Substitutions in a minibinder against a Spirosoma RES domain-containing protein

The starting design was an 89-residue minibinder that set its strands and connecting loops against a RES domain-containing protein from Spirosoma. None of the binders was made or assayed, and all structures and outcomes are predictions.

Target sequence, possibly one domain of the protein: MIDVFRITTGPYANDLSGTGAKLVGGRWNRPGISVLYTSSSRALATLEVLVHAPIFAVPKDYFVLTIRLPEDSMQTVPADHLPDGWDATQPPESIKDITEEWIREGRFLVLKVPSAIVLHEYNYLVNPAHPRALEVYTLDKQPYRFDPRLMR

Starting binder: SGESLEDLLKRFEEVIKITEDFKILFELEELPNGDYQARLFFIIPGDFFLIDEKVVNRKQAIRFIKWARKQKKKHEKGEEIDLDMESFL

Modelled complex:
């Protein structure tokens, strides 16, 4: 078992469905594909949000979740297997094909991907439709506030 | 346009694209009891964050729709937008 981390807001703190990624798409998935994005550390989870969020506004209730994953159903994507520009702001669409194949095959619960934000760190994508998704659970939920010095 | 006020009160969404990677979503949803849930989200790649929500009556729901559309117009003009949900009450 490993622990991974996710920042969310209060009403959705118990939602591990990947609905956010399904609705809006992300770096690794097109809209319409349910994927739960998690990070290897609270610090990485913070940076993954802040690289996109401009300064402001009215955070209400953020939480940091500690989520526990099984380690025996994980596929790793090595950075050297990714196309040039995979870590750019606008990556090749082909990296999303990696995620869609992982989902379509349905073999592994988790896809471990390199962070485009912090070299040699990893994000963990969870397939909420996988048969073993019920083994994924929130171990801890703590109030979280972005330090104002990070949002200058 | 084909959208009546009653259609909007059943379900309303307004999106403001701040950057390619950051959007603001205003959402109104009719509740079973005849009230309305107004919500404000921030959207980033792969995720969304509920920033604020309030249960409101029909009159306030109409003001929410107008307020959200006003913020979109302000953004289109390069003006600073107001995301404080107390503003439409």

The binder's fourth strand ran along target I7, T8 and T9, with binder F49 also reaching target V49 and Y62. On the third strand, binder I44 rested against target V49 and H52, while binder loop residues D21 and P45 also met that histidine.

1. F41→N, on the binder's third strand, was predicted to be tolerated, with no clear gain. Phenylalanine had leaned on target Y12, whereas asparagine found no lasting contact, suggesting that the ring contributed little. The starting design was retained.

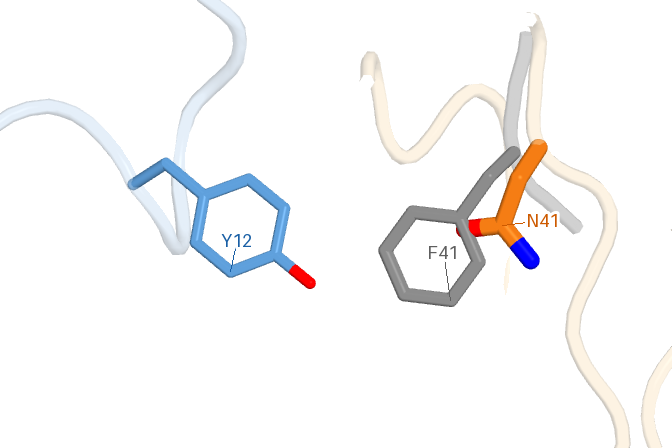
Binder F41→N beside target Y12, with the old side chain gray, the new one orange and target residues blue. Here and below, any dashes link polar atoms that lie close in one sampled model; the discussion ignores those that don't recur across predictions.

2. P45→F + D47→N was predicted to bind better. In the binder loop, proline had touched target G26 and H52, while phenylalanine reached target Y37, E48 and N123. On the fourth strand, a salt bridge to target R6 became a hydrogen bond. The binder also shifted, gaining a backbone hydrogen bond to target R27 and losing those to target A21 and G25. Neither substitution could be credited alone, and both were carried forward.

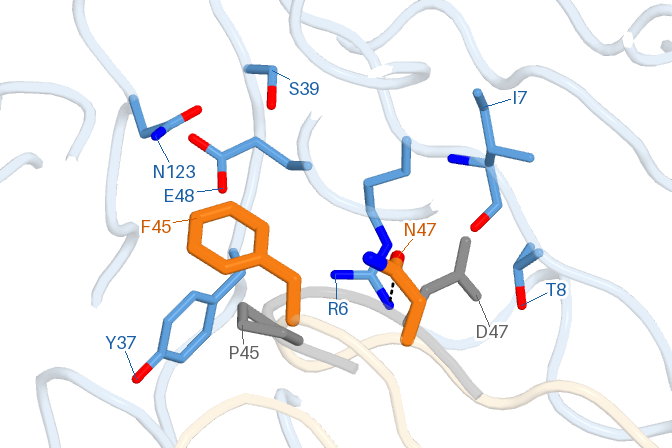
Binder P45→F + D47→N near target R6, Y37, E48 and N123, with the old binder laid onto the new pose.

3. V15→L, on the first strand, ranked worse than the best design so far and was dropped. Both side chains touched target V24, but contacts disappeared elsewhere, including binder K23's hydrogen bond to that valine's backbone. The larger leucine may have nudged its neighbors out of place.

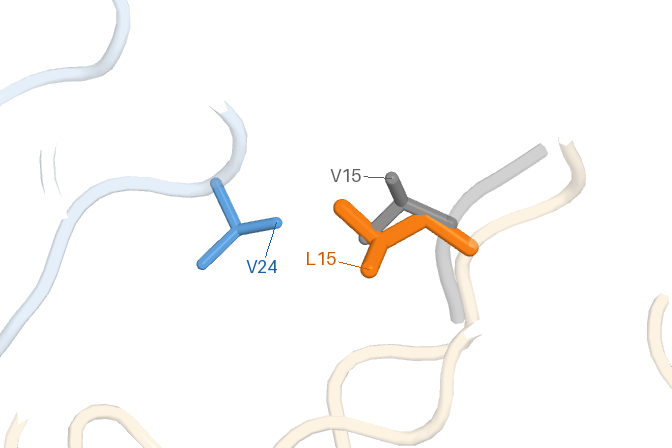
Binder V15→L beside target V24.

4. F42→V, on the third strand, was predicted to destabilize the complex and was not kept. Phenylalanine had lain against target V58, while valine only grazed target A57, and other contacts rearranged. Valine was probably too short to replace the ring's nonpolar contact.

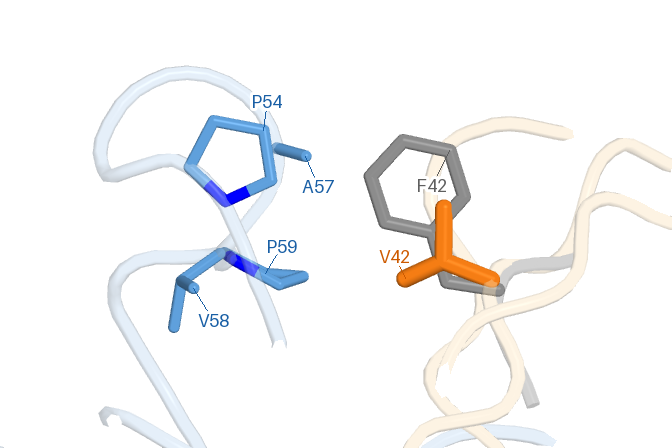
Binder F42→V near target P54, A57, V58 and P59.

5. F41→V ranked about level with the best design so far, which stayed in place. The ring had covered target P11 and Y12, and valine merely brushed the tyrosine. Some hydrogen bonds were lost elsewhere, yet the ring again seemed dispensable.

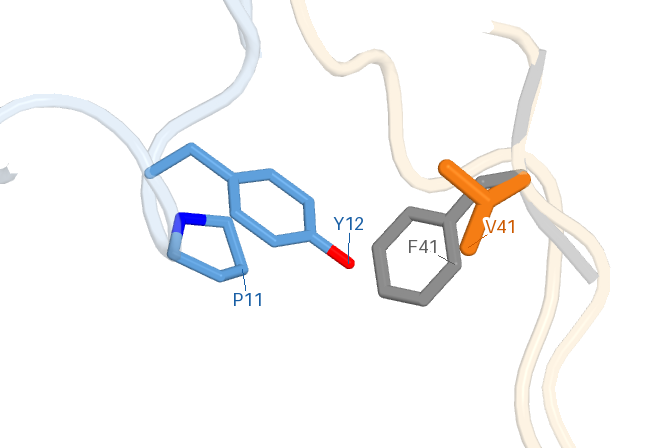
Binder F41→V beside target P11 and Y12.

6. I44→W, on the third strand, was predicted to be severely damaging and was rejected. Isoleucine had nestled among target V49, H52 and A53, and the mutant could not be placed reliably on the target. Tryptophan's bulky rings plausibly exceeded the available space.

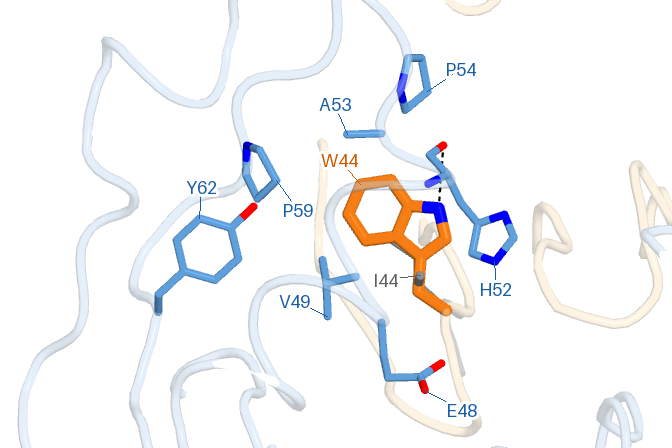
Binder I44→W near target V49, H52 and A53.

7. D21→N, in a binder loop, was predicted to bind far worse and was discarded. Aspartate had formed a salt bridge with target R27 and touched target H52. Asparagine kept the histidine contact and hydrogen-bonded to the arginine's backbone instead. Because these side chains are similar in size, the lost negative charge was the likely cause.

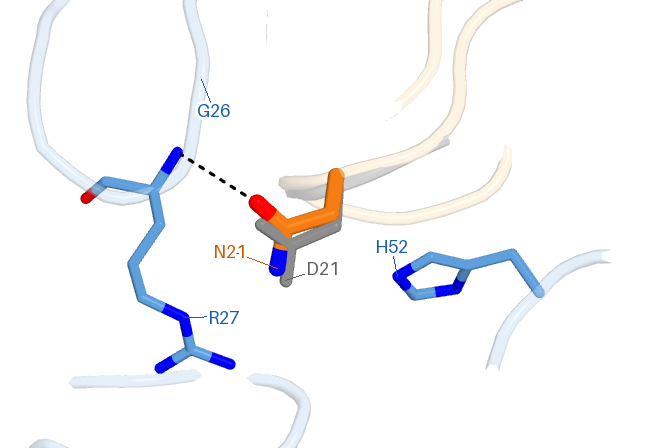
Binder D21→N near target G26, R27 and H52.

8. N47→M, on the fourth strand, was predicted to be roughly neutral and was not adopted. A hydrogen bond to target R6 gave way to side-chain packing against target R6 and I7. The two kinds of contact may have been of similar value here.

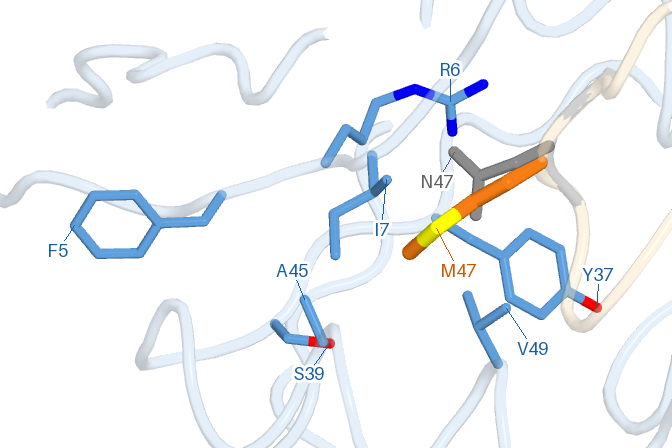
Binder N47→M near target R6, I7, Y37 and V49.

9. F49→R, also on the fourth strand, ranked far worse and was set aside. Phenylalanine had filled a largely nonpolar site formed by target I7, T8, T9, V49, I55, V58 and Y62. No dependable arrangement of the complex emerged with arginine, probably because its charge was costly to bury there.

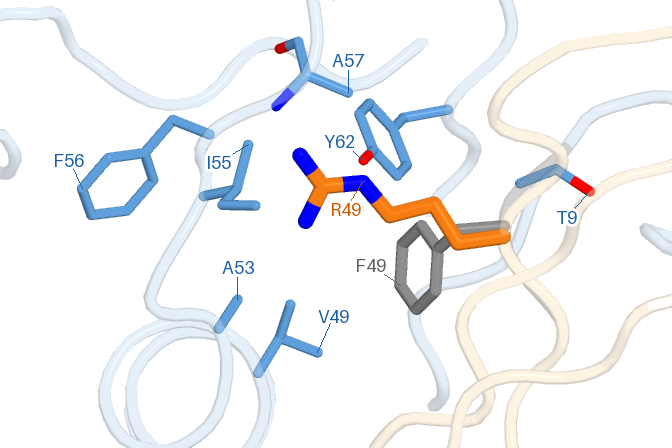
Binder F49→R near target T9, V49, I55 and Y62.

10. F48→D was predicted to stabilize the complex and joined the best design so far. This fourth-strand residue gave up ring contacts with target Y12, T19 and G20 and a hydrogen bond to target T8. It kept its backbone pairing with target T9 and gained a salt bridge to target R6, which plausibly outweighed the losses. Nearby, binder N47 switched its hydrogen bond from that arginine to the backbone of target I7.

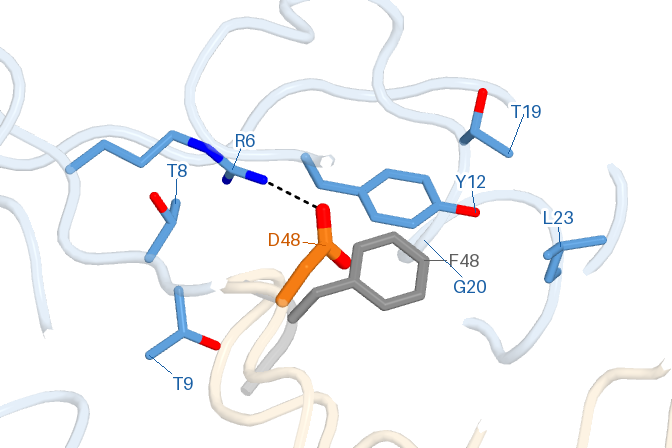
Binder F48→D near target R6, T8, T9 and Y12.

11. D21→Y + F22→Y was predicted to bind much worse, and neither substitution was kept. Binder Y21 hydrogen-bonded to target R27 and the backbone of target T89, but the salt bridge was gone. On the second strand, binder Y22 touched target A53 as phenylalanine had. The missing charge was a suspect, though this mutant could not separate the two effects.

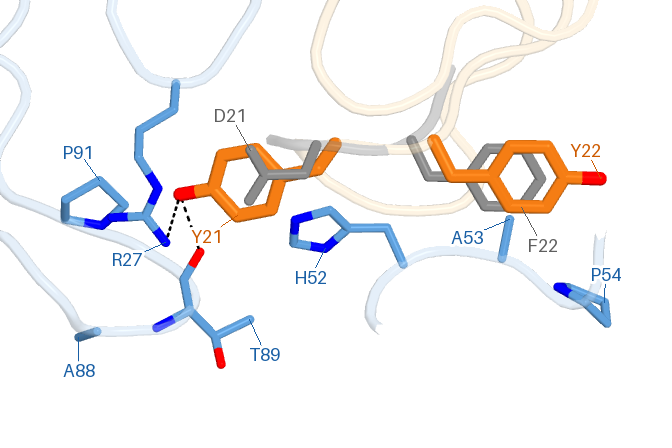
Binder D21→Y + F22→Y near target R27, H52, A53 and T89.

12. D21→Y alone ranked far worse and was rejected. Aspartate had paired with target R27, whereas this mutant's placement was too uncertain to assign contacts. The substitution was thus damaging without F22→Y and, like D21→N, pointed to a need for negative charge.

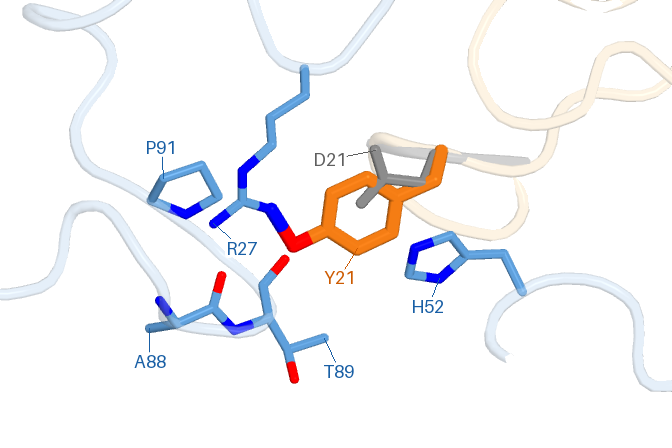
Binder D21→Y near target R27, H52 and T89.

13. L50→T, on the fourth strand, was predicted to be tolerated, leaving the best design so far unchanged. Threonine lost leucine's contact with target P11 but preserved the hydrogen bond from the binder backbone to target T9. The backbone may have mattered more than the side chain here.

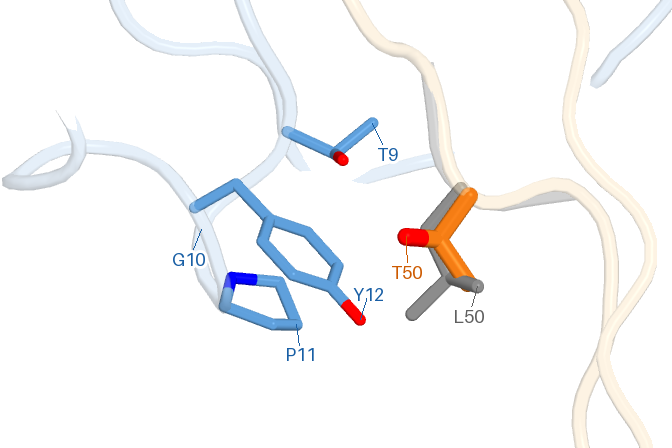
Binder L50→T near target T9, P11 and Y12.

14. K23→Q + L25→R, on the second strand, was predicted to bind worse and was dropped. Glutamine still touched target V24 but lacked lysine's hydrogen bonds to the backbone of target V24 and G25. Arginine met target L23, where leucine had met target V24. Either change could have been responsible.

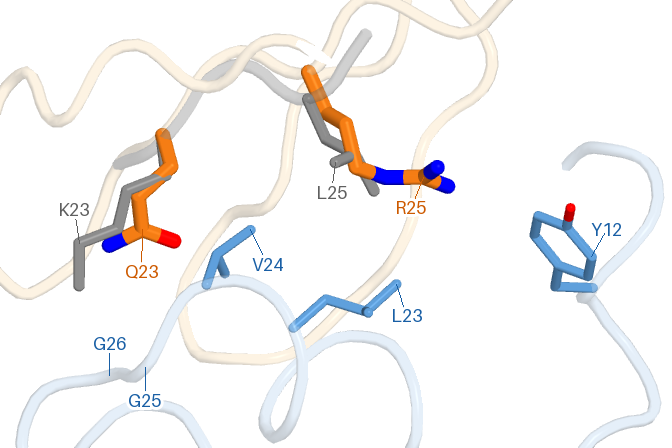
Binder K23→Q + L25→R near target L23, V24 and G25.

15. F45→N was predicted to be damaging, so phenylalanine stayed. Its ring had reached from the binder loop to target R27, Y37, E48 and N123, while asparagine met only the glutamate. A new hydrogen bond there apparently did not repay the loss of broad packing.

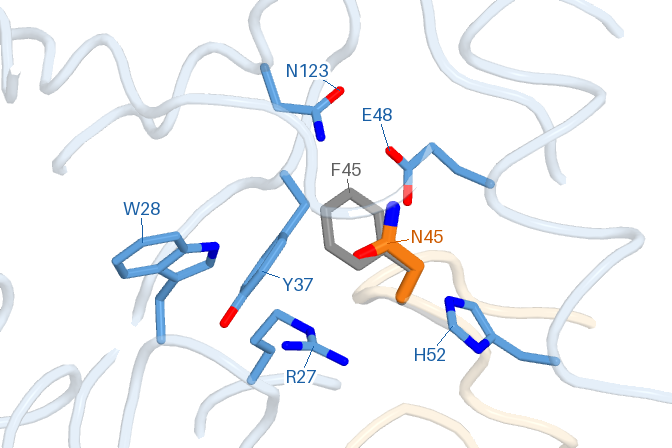
Binder F45→N near target R27, Y37, E48 and N123.

16. F41→N, now made alongside binder F45, N47 and D48, was predicted to be advantageous and was kept. Asparagine preserved the contact with target Y12 and added a hydrogen bond to it. Binder I43 also gained contact with target G20, and binder N47 with target V49. The same substitution had been neutral in the starting design, so the intervening changes may have positioned the amide to reach the tyrosine.

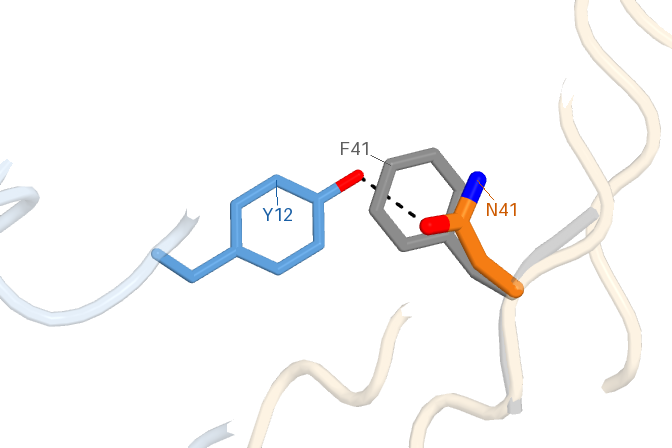
Binder F41→N beside target Y12.

The best design overall carried F41→N + P45→F + D47→N + F48→D. It ranked far better than the start, and its interface was predicted with confidence.

Final binder: SGESLEDLLKRFEEVIKITEDFKILFELEELPNGDYQARLNFIIFGNDFLIDEKVVNRKQAIRFIKWARKQKKKHEKGEEIDLDMESFL

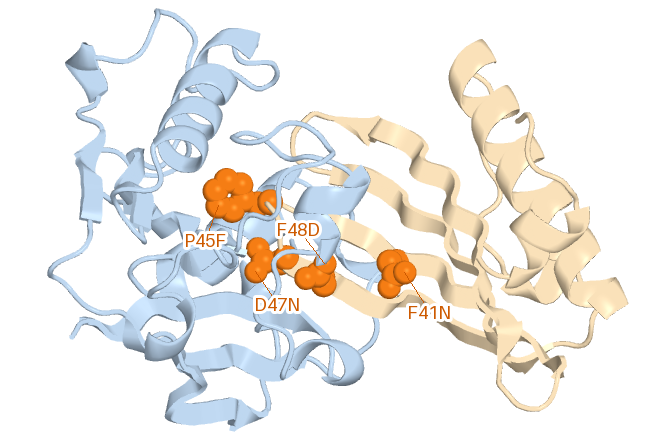
The whole final complex, with the target pale blue, the binder pale orange and side chains that differ from the start as orange spheres.

Against this target, the predictions favored a nonpolar center with well-matched side chains: binder F49 among target I7, V49 and Y62, binder I44 against target V49 and A53, and a broad ring at binder position 45 beside target Y37. Around it they favored acidic residues facing arginines, with binder D21 at target R27 and binder D48 at target R6, while the fourth strand stayed hydrogen-bonded to target T9. Binder positions 41, 47 and 50 were more forgiving, and asparagine at 41 helped when it could hydrogen-bond to target Y12.

On the binder, the predictions argued against removing the charge at 21, placing one at 49, adding bulk at 44 or 15, shrinking the rings at 42 or 45, and replacing K23 and L25 together.